# Fitting a minibinder to a bacterial RNA 2',3'-cyclic phosphodiesterase

How does a small helical protein grip a surface that mixes nonpolar patches with long, positively charged side chains? This site on a bacterial RNA 2',3'-cyclic phosphodiesterase spans a strand, a helix and arginine-rich loops. A binder must cover the nonpolar parts while leaving the charges near water or a partner.

Target sequence: MSKPNWFVGIPIPGVELAARIPEPPSGIRRFHAQDLHLTVAFLGTCGEERARAGWDALVWTVPALDVTFGAIVPMGNPRRYSALSAVLDEGRDAVEAAMTASRDAICDAAGAARELRPAKAHVTVARPARSTTDGERRLALRWASAIDLRGVRVRLSEAALYTWNDDRASRLFRAVATRAFPP

Starting binder, 63 residues: MEEYSEEEIFEMFREFIEKHKKSMGAFAAWFDFFDKYPDILDNKEFSDDFWSELYLALLKMER

Predicted structure:
Amino acid sequence: MSKPNWFVGIPIPGVELAARIPEPPSGIRRFHAQDLHLTVAFLGTCGEERARAGWDALVWTVPALDVTFGAIVPMGNPRRYSALSAVLDEGRDAVEAAMTASRDAICDAAGAARELRPAKAHVTVARPARSTTDGERRLALRWASAIDLRGVRVRLSEAALYTWNDDRASRLFRAVATRAFPP
Amino acid sequence: MEEYSEEEIFEMFREFIEKHKKSMGAFAAWFDFFDKYPDILDNKEFSDDFWSELYLALLKMER
Repeated sequence: MSKPNWFVGIPIPGVELAARIPEPPSGIRRFHAQDLHLTVAFLGTCGEERARAGWDALVWTVPALDVTFGAIVPMGNPRRYSALSAVLDEGRDAVEAAMTASRDAICDAAGAARELRPAKAHVTVARPARSTTDGERRLALRWASAIDLRGVRVRLSEAALYTWNDDRASRLFRAVATRAFPP
Repeated sequence: MEEYSEEEIFEMFREFIEKHKKSMGAFAAWFDFFDKYPDILDNKEFSDDFWSELYLALLKMER
């Protein structure tokens, strides 16, 4: 039985964003609107007690802000990418600076490994399955390249501590704690 | 193992896509590039950011 992952993230109000994501080709699963998020700090299978310690260490000083989205890009090389994600456009620098300022303390308090790569504000919208073929991945990149997110604007206003949802067929994640951004 | 810098890969990529895109289209050329240079795909030193920027360059070249 797999142990659930934990992470600190920012929920994306996802209705308009999800409405712009058409039915994907074979082998690609589109995220439910309620699963859309930015990850601030990934904690892995650290367990709830350690995840809550990481959550308590979150310091986030950026007030609620509006963001927009750029292209959907593969996360990883084109044959083996694990996710198709929308990068932020407007608001990206502020979000990435806040992630950079906050994430090491969260990981340290949870006993999780620090992320060594620069912070990147991106929202996963779809993923391949383990069985997804090279051909299906090629078609998915073409599908993603045709998606136009211009005009989608969302307000980021809170952080959440996430883990796996109990019924993952319906949704992947659930928030177990939330905290409003400062005024 | 061949070691390519990010700058070298961008130049190799740009030249290859530009050379082939009119005959086969940029996306087909993209996949042929990695069939020709599989060591680039296997290089674990390159971050997700590098791959994303290379893909964004492809989208700009598809015209």

All structures and binding outcomes here are computational predictions, evaluated in silico rather than measured. Each design makes replacements in the current lead, initially the starting binder, and is compared with it.

## The target loop and its surroundings

Problem: What does L41Y do in the binder's helix 3?

Solution: The design ranks about level. Like leucine, tyrosine lies against target Asn77, Pro78 and Arg79 and keeps a backbone hydrogen bond to Asn77, which needs no particular side chain. Binder Phe34 loses touch with Pro78.

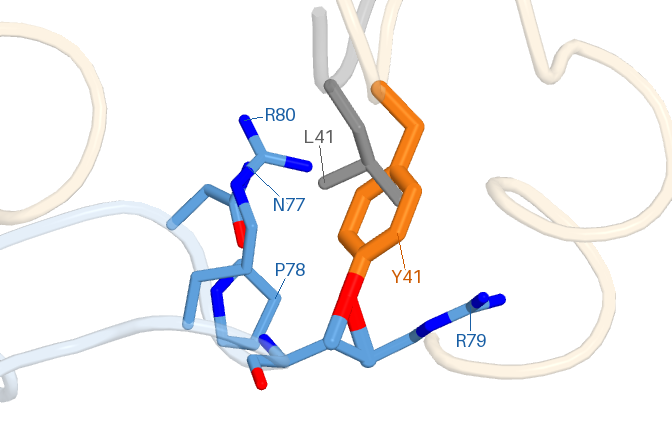
L41Y, with the old side chain in gray, the new in orange, and target Asn77, Pro78, Arg79 and Arg80 in blue. Here and below, any dashes link polar atoms that lie close in one sampled model; a bond that most other predictions lack is treated as absent in the text.

Problem: How does W51Y, a smaller ring in helix 4, fare?

Solution: The calculation has no real preference. Either ring covers target Gly76, Asn77 and Pro78, so tyrosine seems large enough here. New contacts elsewhere bring no net gain.

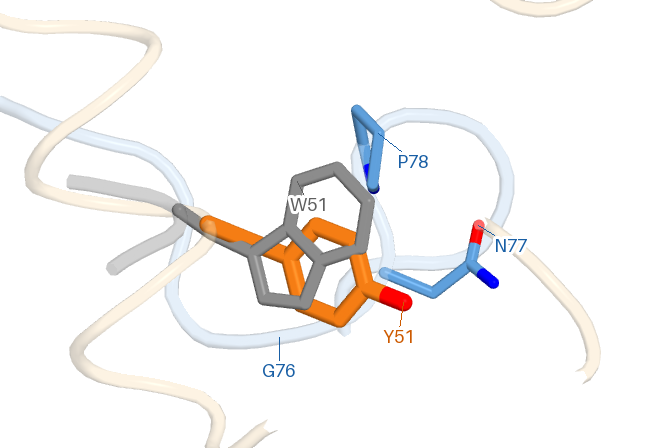
W51Y beside target Gly76, Asn77 and Pro78.

Problem: What follows from lengthening an acid in helix 3 with D42E?

Solution: The score hardly moves. Both acids form a salt bridge with target Arg80, whose flexibility probably accommodates the extra carbon.

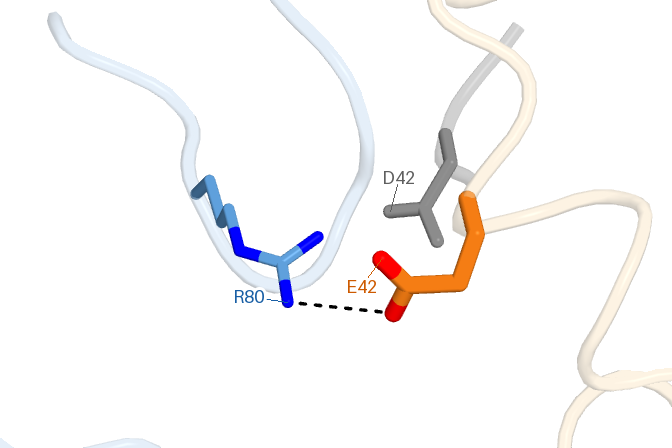
D42E with target Arg80.

Problem: What happens when F31Y + F34N makes helix 2 more polar?

Solution: This is a poorer predicted binder, with no reliable placement on the target. In the lead, Phe31 rests on target Arg138 and Phe34 on Pro78. Lost nonpolar cover may be responsible, but this design cannot separate the replacements.

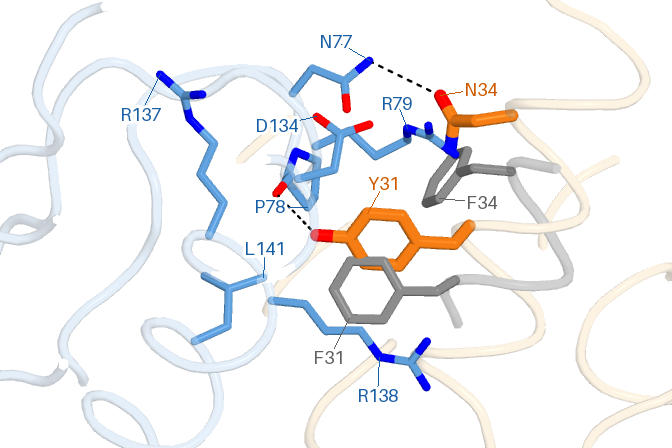
F31Y + F34N near target Pro78, Arg138 and Leu141.

Problem: How does removing a helix 2 charge with D35N play out?

Solution: The design scores about the same. The salt bridge to target Arg79 becomes a hydrogen bond, and binder Asp49 and Glu62 lose their bridges to Lys120 and Arg142, while other contacts form. These charge pairs appear individually dispensable or easily offset.

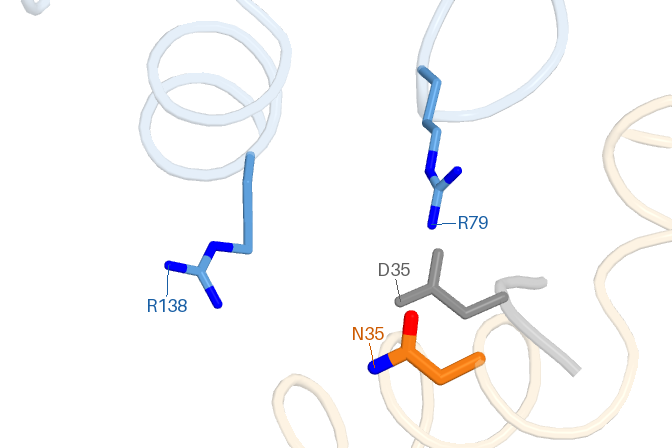
D35N with target Arg79 and Arg138.

## Helix 4 and the charged rim

Problem: What is the effect of Y55V in helix 4?

Solution: It ranks lower, and its binding position is uncertain. Binder Tyr55 spans target Val73, Pro74 and Leu141 and hydrogen-bonds to the Leu141 backbone. Valine is probably too short to link strand and helix this way.

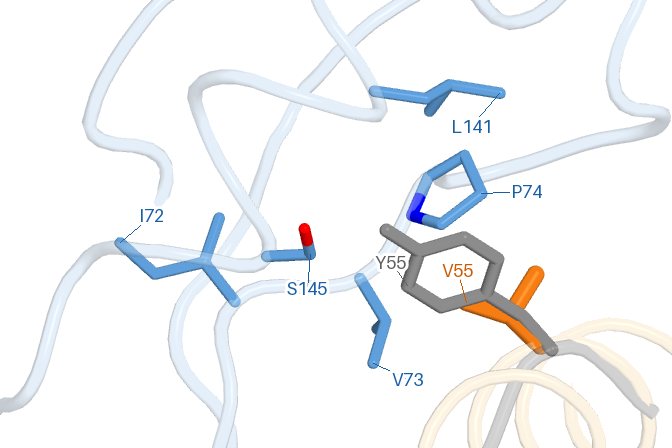
Y55V laid onto the earlier design's pose, near target Val73, Pro74 and Leu141.

Problem: Where does D35S leave the design?

Solution: It roughly ties with the current lead. Serine cannot reproduce the salt bridge to target Arg79, but the model settles on no dependable arrangement, so contacts cannot explain the tie.

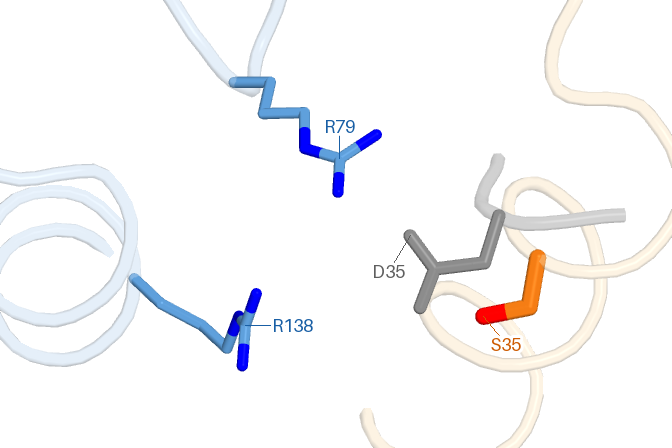
D35S near target Arg79 and Arg138.

Problem: What does deleting a hydroxyl with Y55F do?

Solution: The calculation favors it, making it the current lead. Phenylalanine gives up the hydrogen bond but still touches target Val73, Pro74 and Leu141, suggesting that the ring is what this nonpolar patch needs. Binder Trp30 now reaches Leu141 and Ser52 bonds to the Pro74 backbone, while the Lys120 and Arg142 salt bridges disappear. Those shifts also accompany D35N, so they alone do not explain the gain.

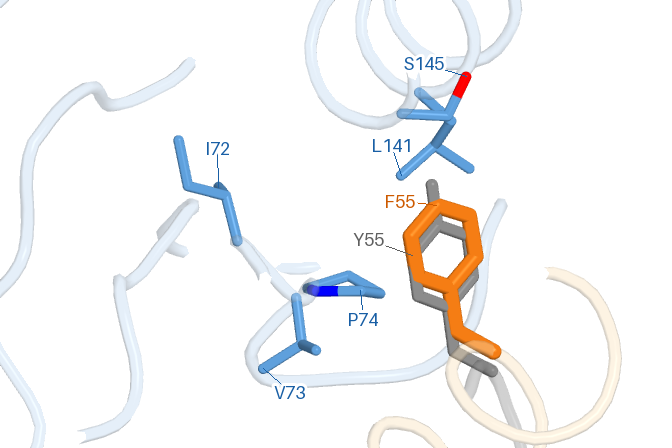
Y55F against target Val73, Pro74 and Leu141.

Problem: How does helix 4 respond to D49F + F55K?

Solution: The pair scores far below the lead and yields no trustworthy pose. It removes an acid beside target Lys120 and puts a charge where a ring meets Val73, Pro74 and Leu141. Either could be costly.

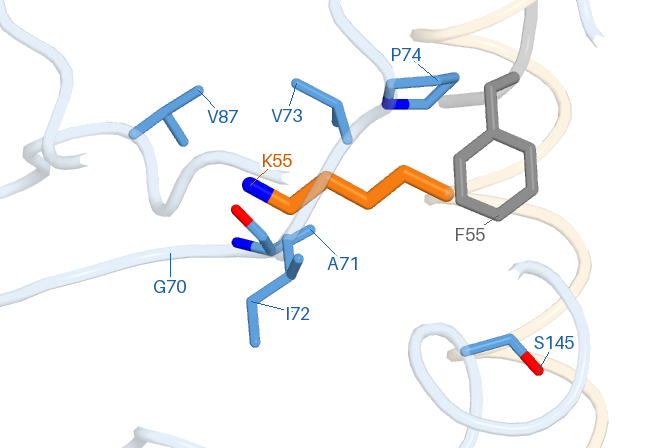
F55K laid onto the earlier design's pose, near target Val73, Pro74 and Ser145.

## Along the target's helix and strand

Problem: What comes of trimming helix 2 with F27A?

Solution: The design is inferior by the score. Phenylalanine touches target Leu141, Arg142 and Ser145; alanine misses Ser145 and presumably covers less surface. Contacts also rearrange along the loop, where binder Leu41 lets go of Asn77 and Asp42 of Arg80.

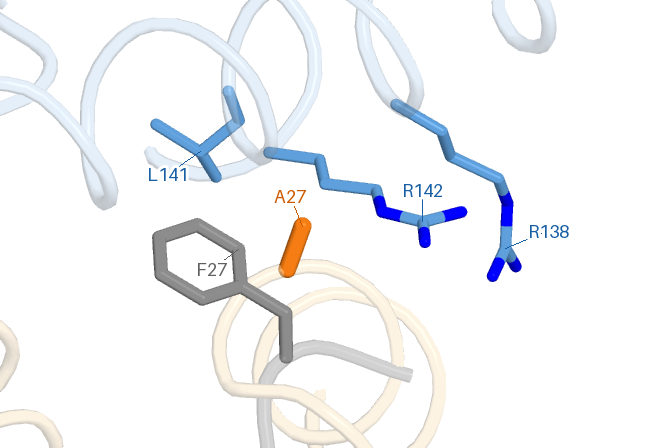
F27A with the old binder laid onto the new pose, near target Arg138, Leu141 and Arg142.

Problem: What about F31Y alone?

Solution: The ranking is essentially unchanged. Both rings lie against target Arg138, so the hydroxyl seems tolerated. This points toward F34N as the earlier pair's liability, although the lead has since changed.

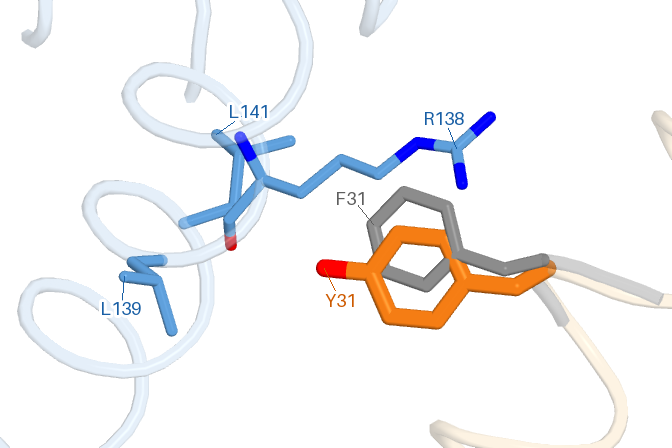
F31Y beside target Arg138, Leu139 and Leu141.

Problem: How does S52H perform in helix 4?

Solution: It is disfavored by the calculation. Serine touches target Val73 and hydrogen-bonds to the Pro74 backbone. Histidine keeps Val73 but bonds to Lys120 instead, and binder Asp48 leaves Met75. A small polar group probably fits better this close to the strand.

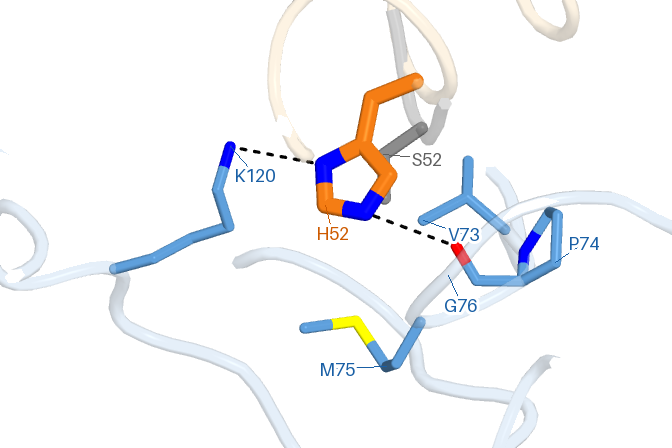
S52H among target Val73, Pro74, Met75 and Lys120.

Problem: What results from S5T + F27L, in a loop and in helix 2?

Solution: The design ranks higher and takes over as the current lead, carrying both replacements forward. Binder position 5 has no lasting target contact before or after. Leu27 keeps only target Arg142, while binder Phe31 takes over from Phe27 and Trp30 at Leu141. Repacking is a plausible cause, but neither replacement is tested alone.

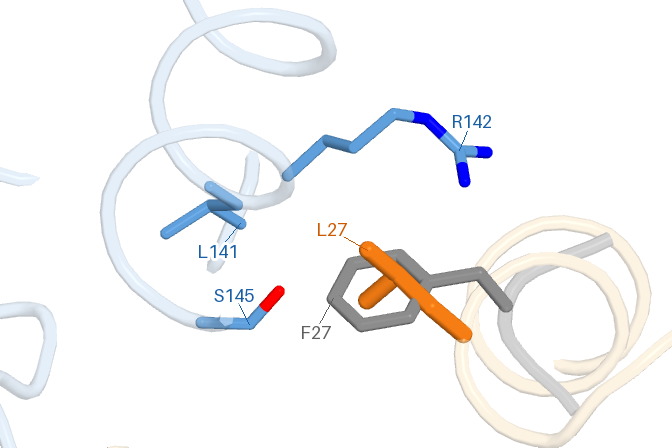
F27L beside target Leu141, Arg142 and Ser145.

Problem: And L27K at the same position?

Solution: This is a much poorer predicted binder. Lysine leaves target Arg142 and hydrogen-bonds to Ser145, while binder Phe31 loses Leu141. A positive charge near arginines, along with weaker nonpolar packing, likely outweighs the new bond.

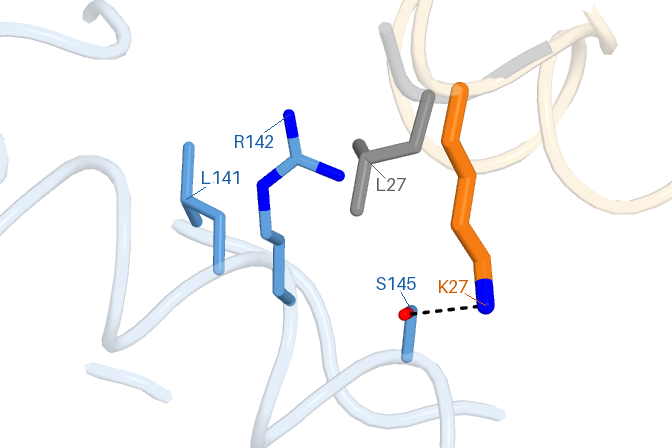
L27K near target Leu141, Arg142 and Ser145.

## Around Pro78

Problem: How does L41Y + D49T compare?

Solution: It ranks far lower, with no convincing docked structure. In the lead, Leu41 hugs the target loop, its backbone bonding to Asn77 and Arg80, and Asp49 touches Lys120. Since L41Y was neutral on the starting binder, suspicion falls on D49T, but the combination or the altered background could also matter.

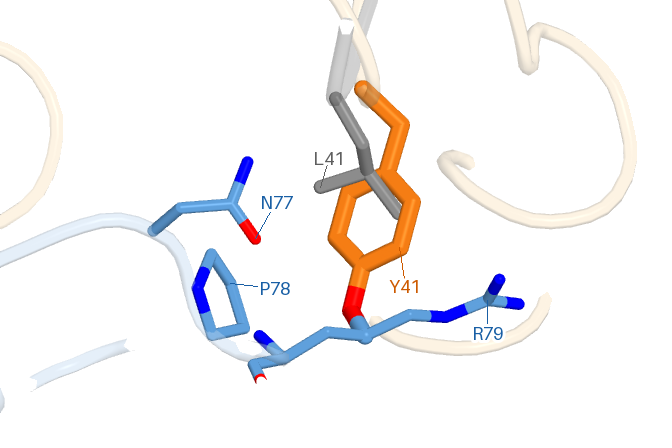
L41Y beside target Asn77, Pro78 and Arg79.

Problem: What does W30Y change in helix 2?

Solution: It scores above the current lead and replaces it. Both rings sit against target Pro78, and aromatic faces generally pair well with proline. The only other difference is that binder Asp48 leaves Gly76, so the contacts do not explain the gain.

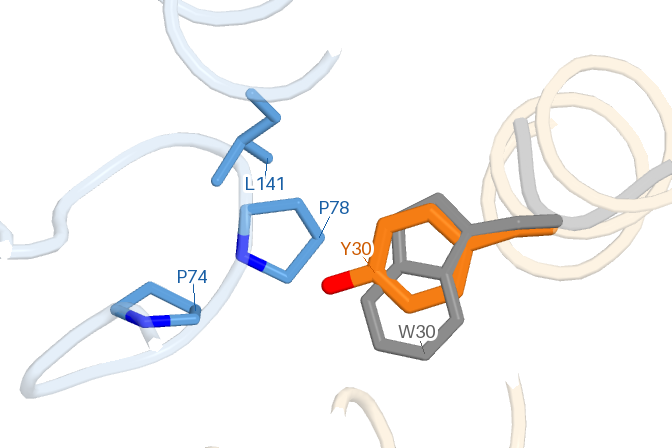
W30Y near target Pro74, Pro78 and Leu141.

Problem: Next door, what is the result of F31L?

Solution: The calculation strongly disfavors it. Leucine keeps target Arg138 and picks up Pro78, but yields Leu141 to binder Leu27. Because tyrosine is tolerated here, a flat ring against the arginine seems to matter more than nonpolar character alone.

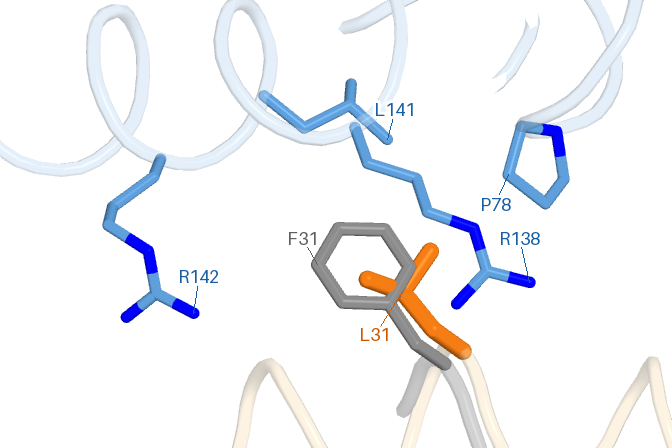
F31L among target Pro78, Arg138, Leu141 and Arg142.

Problem: How does the design fare with Y30I + D35Y?

Solution: It is far inferior by the score. Tyr30's contact with target Pro78 vanishes, as does the salt bridge that Asp35 by now makes with Arg138, and neither new residue holds the target steadily. Binder Ser52 also loses Val73 and Pro74. Earlier tolerance at position 35 makes the missing ring a suspect, though neither replacement is isolated.

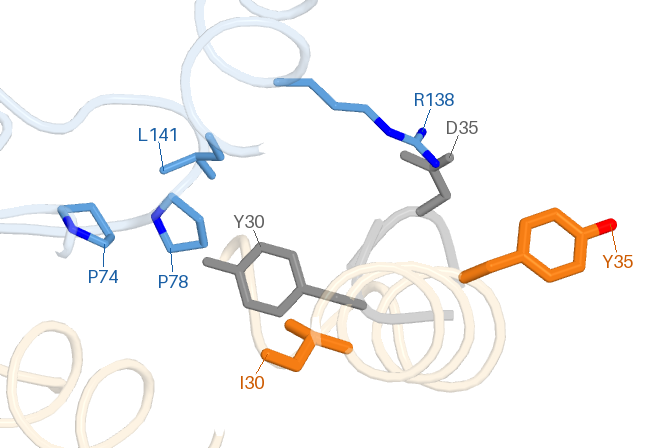
Y30I + D35Y near target Pro78, Arg138 and Leu141.

## What the target asks of a binder

The best design carries S5T + F27L + W30Y + Y55F. It ranks far above the start, with a confidently predicted interface.

Final binder: MEEYTEEEIFEMFREFIEKHKKSMGALAAYFDFFDKYPDILDNKEFSDDFWSELFLALLKMER

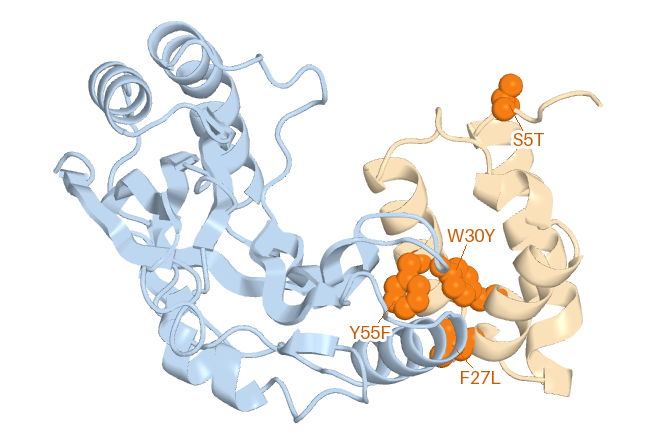
The final complex, with the target pale blue, the binder pale orange, and side chains that differ from the start as orange spheres.

The predictions favor an aromatic core. Binder Phe55 links target Val73, Pro74 and Leu141; Phe31 covers Arg138 and Leu141; and Tyr30, Phe34 and Trp51 gather around Pro78. Tyrosine also serves at 31 and 51. Position 27 suits a sizeable nonpolar residue beside Arg142, and position 52 suits a small serine that bonds to the Pro74 backbone. Leu41 holds the target loop through both backbone and side chain.

Binder acids line the positive rim, with Asp35 at Arg138, Asp42 at Arg80, Asp48 at Arg117 and Asp49 at Lys120. Positions 35 and 42 show some latitude. Asp49 is prudent to keep, since both paired designs that replace it fall sharply.

The calculations argue against valine at 55, leucine at 31, histidine at 52, and alanine or lysine at 27. Less conclusively, they warn against lysine at 55 and against removing the rings at 30 and 34.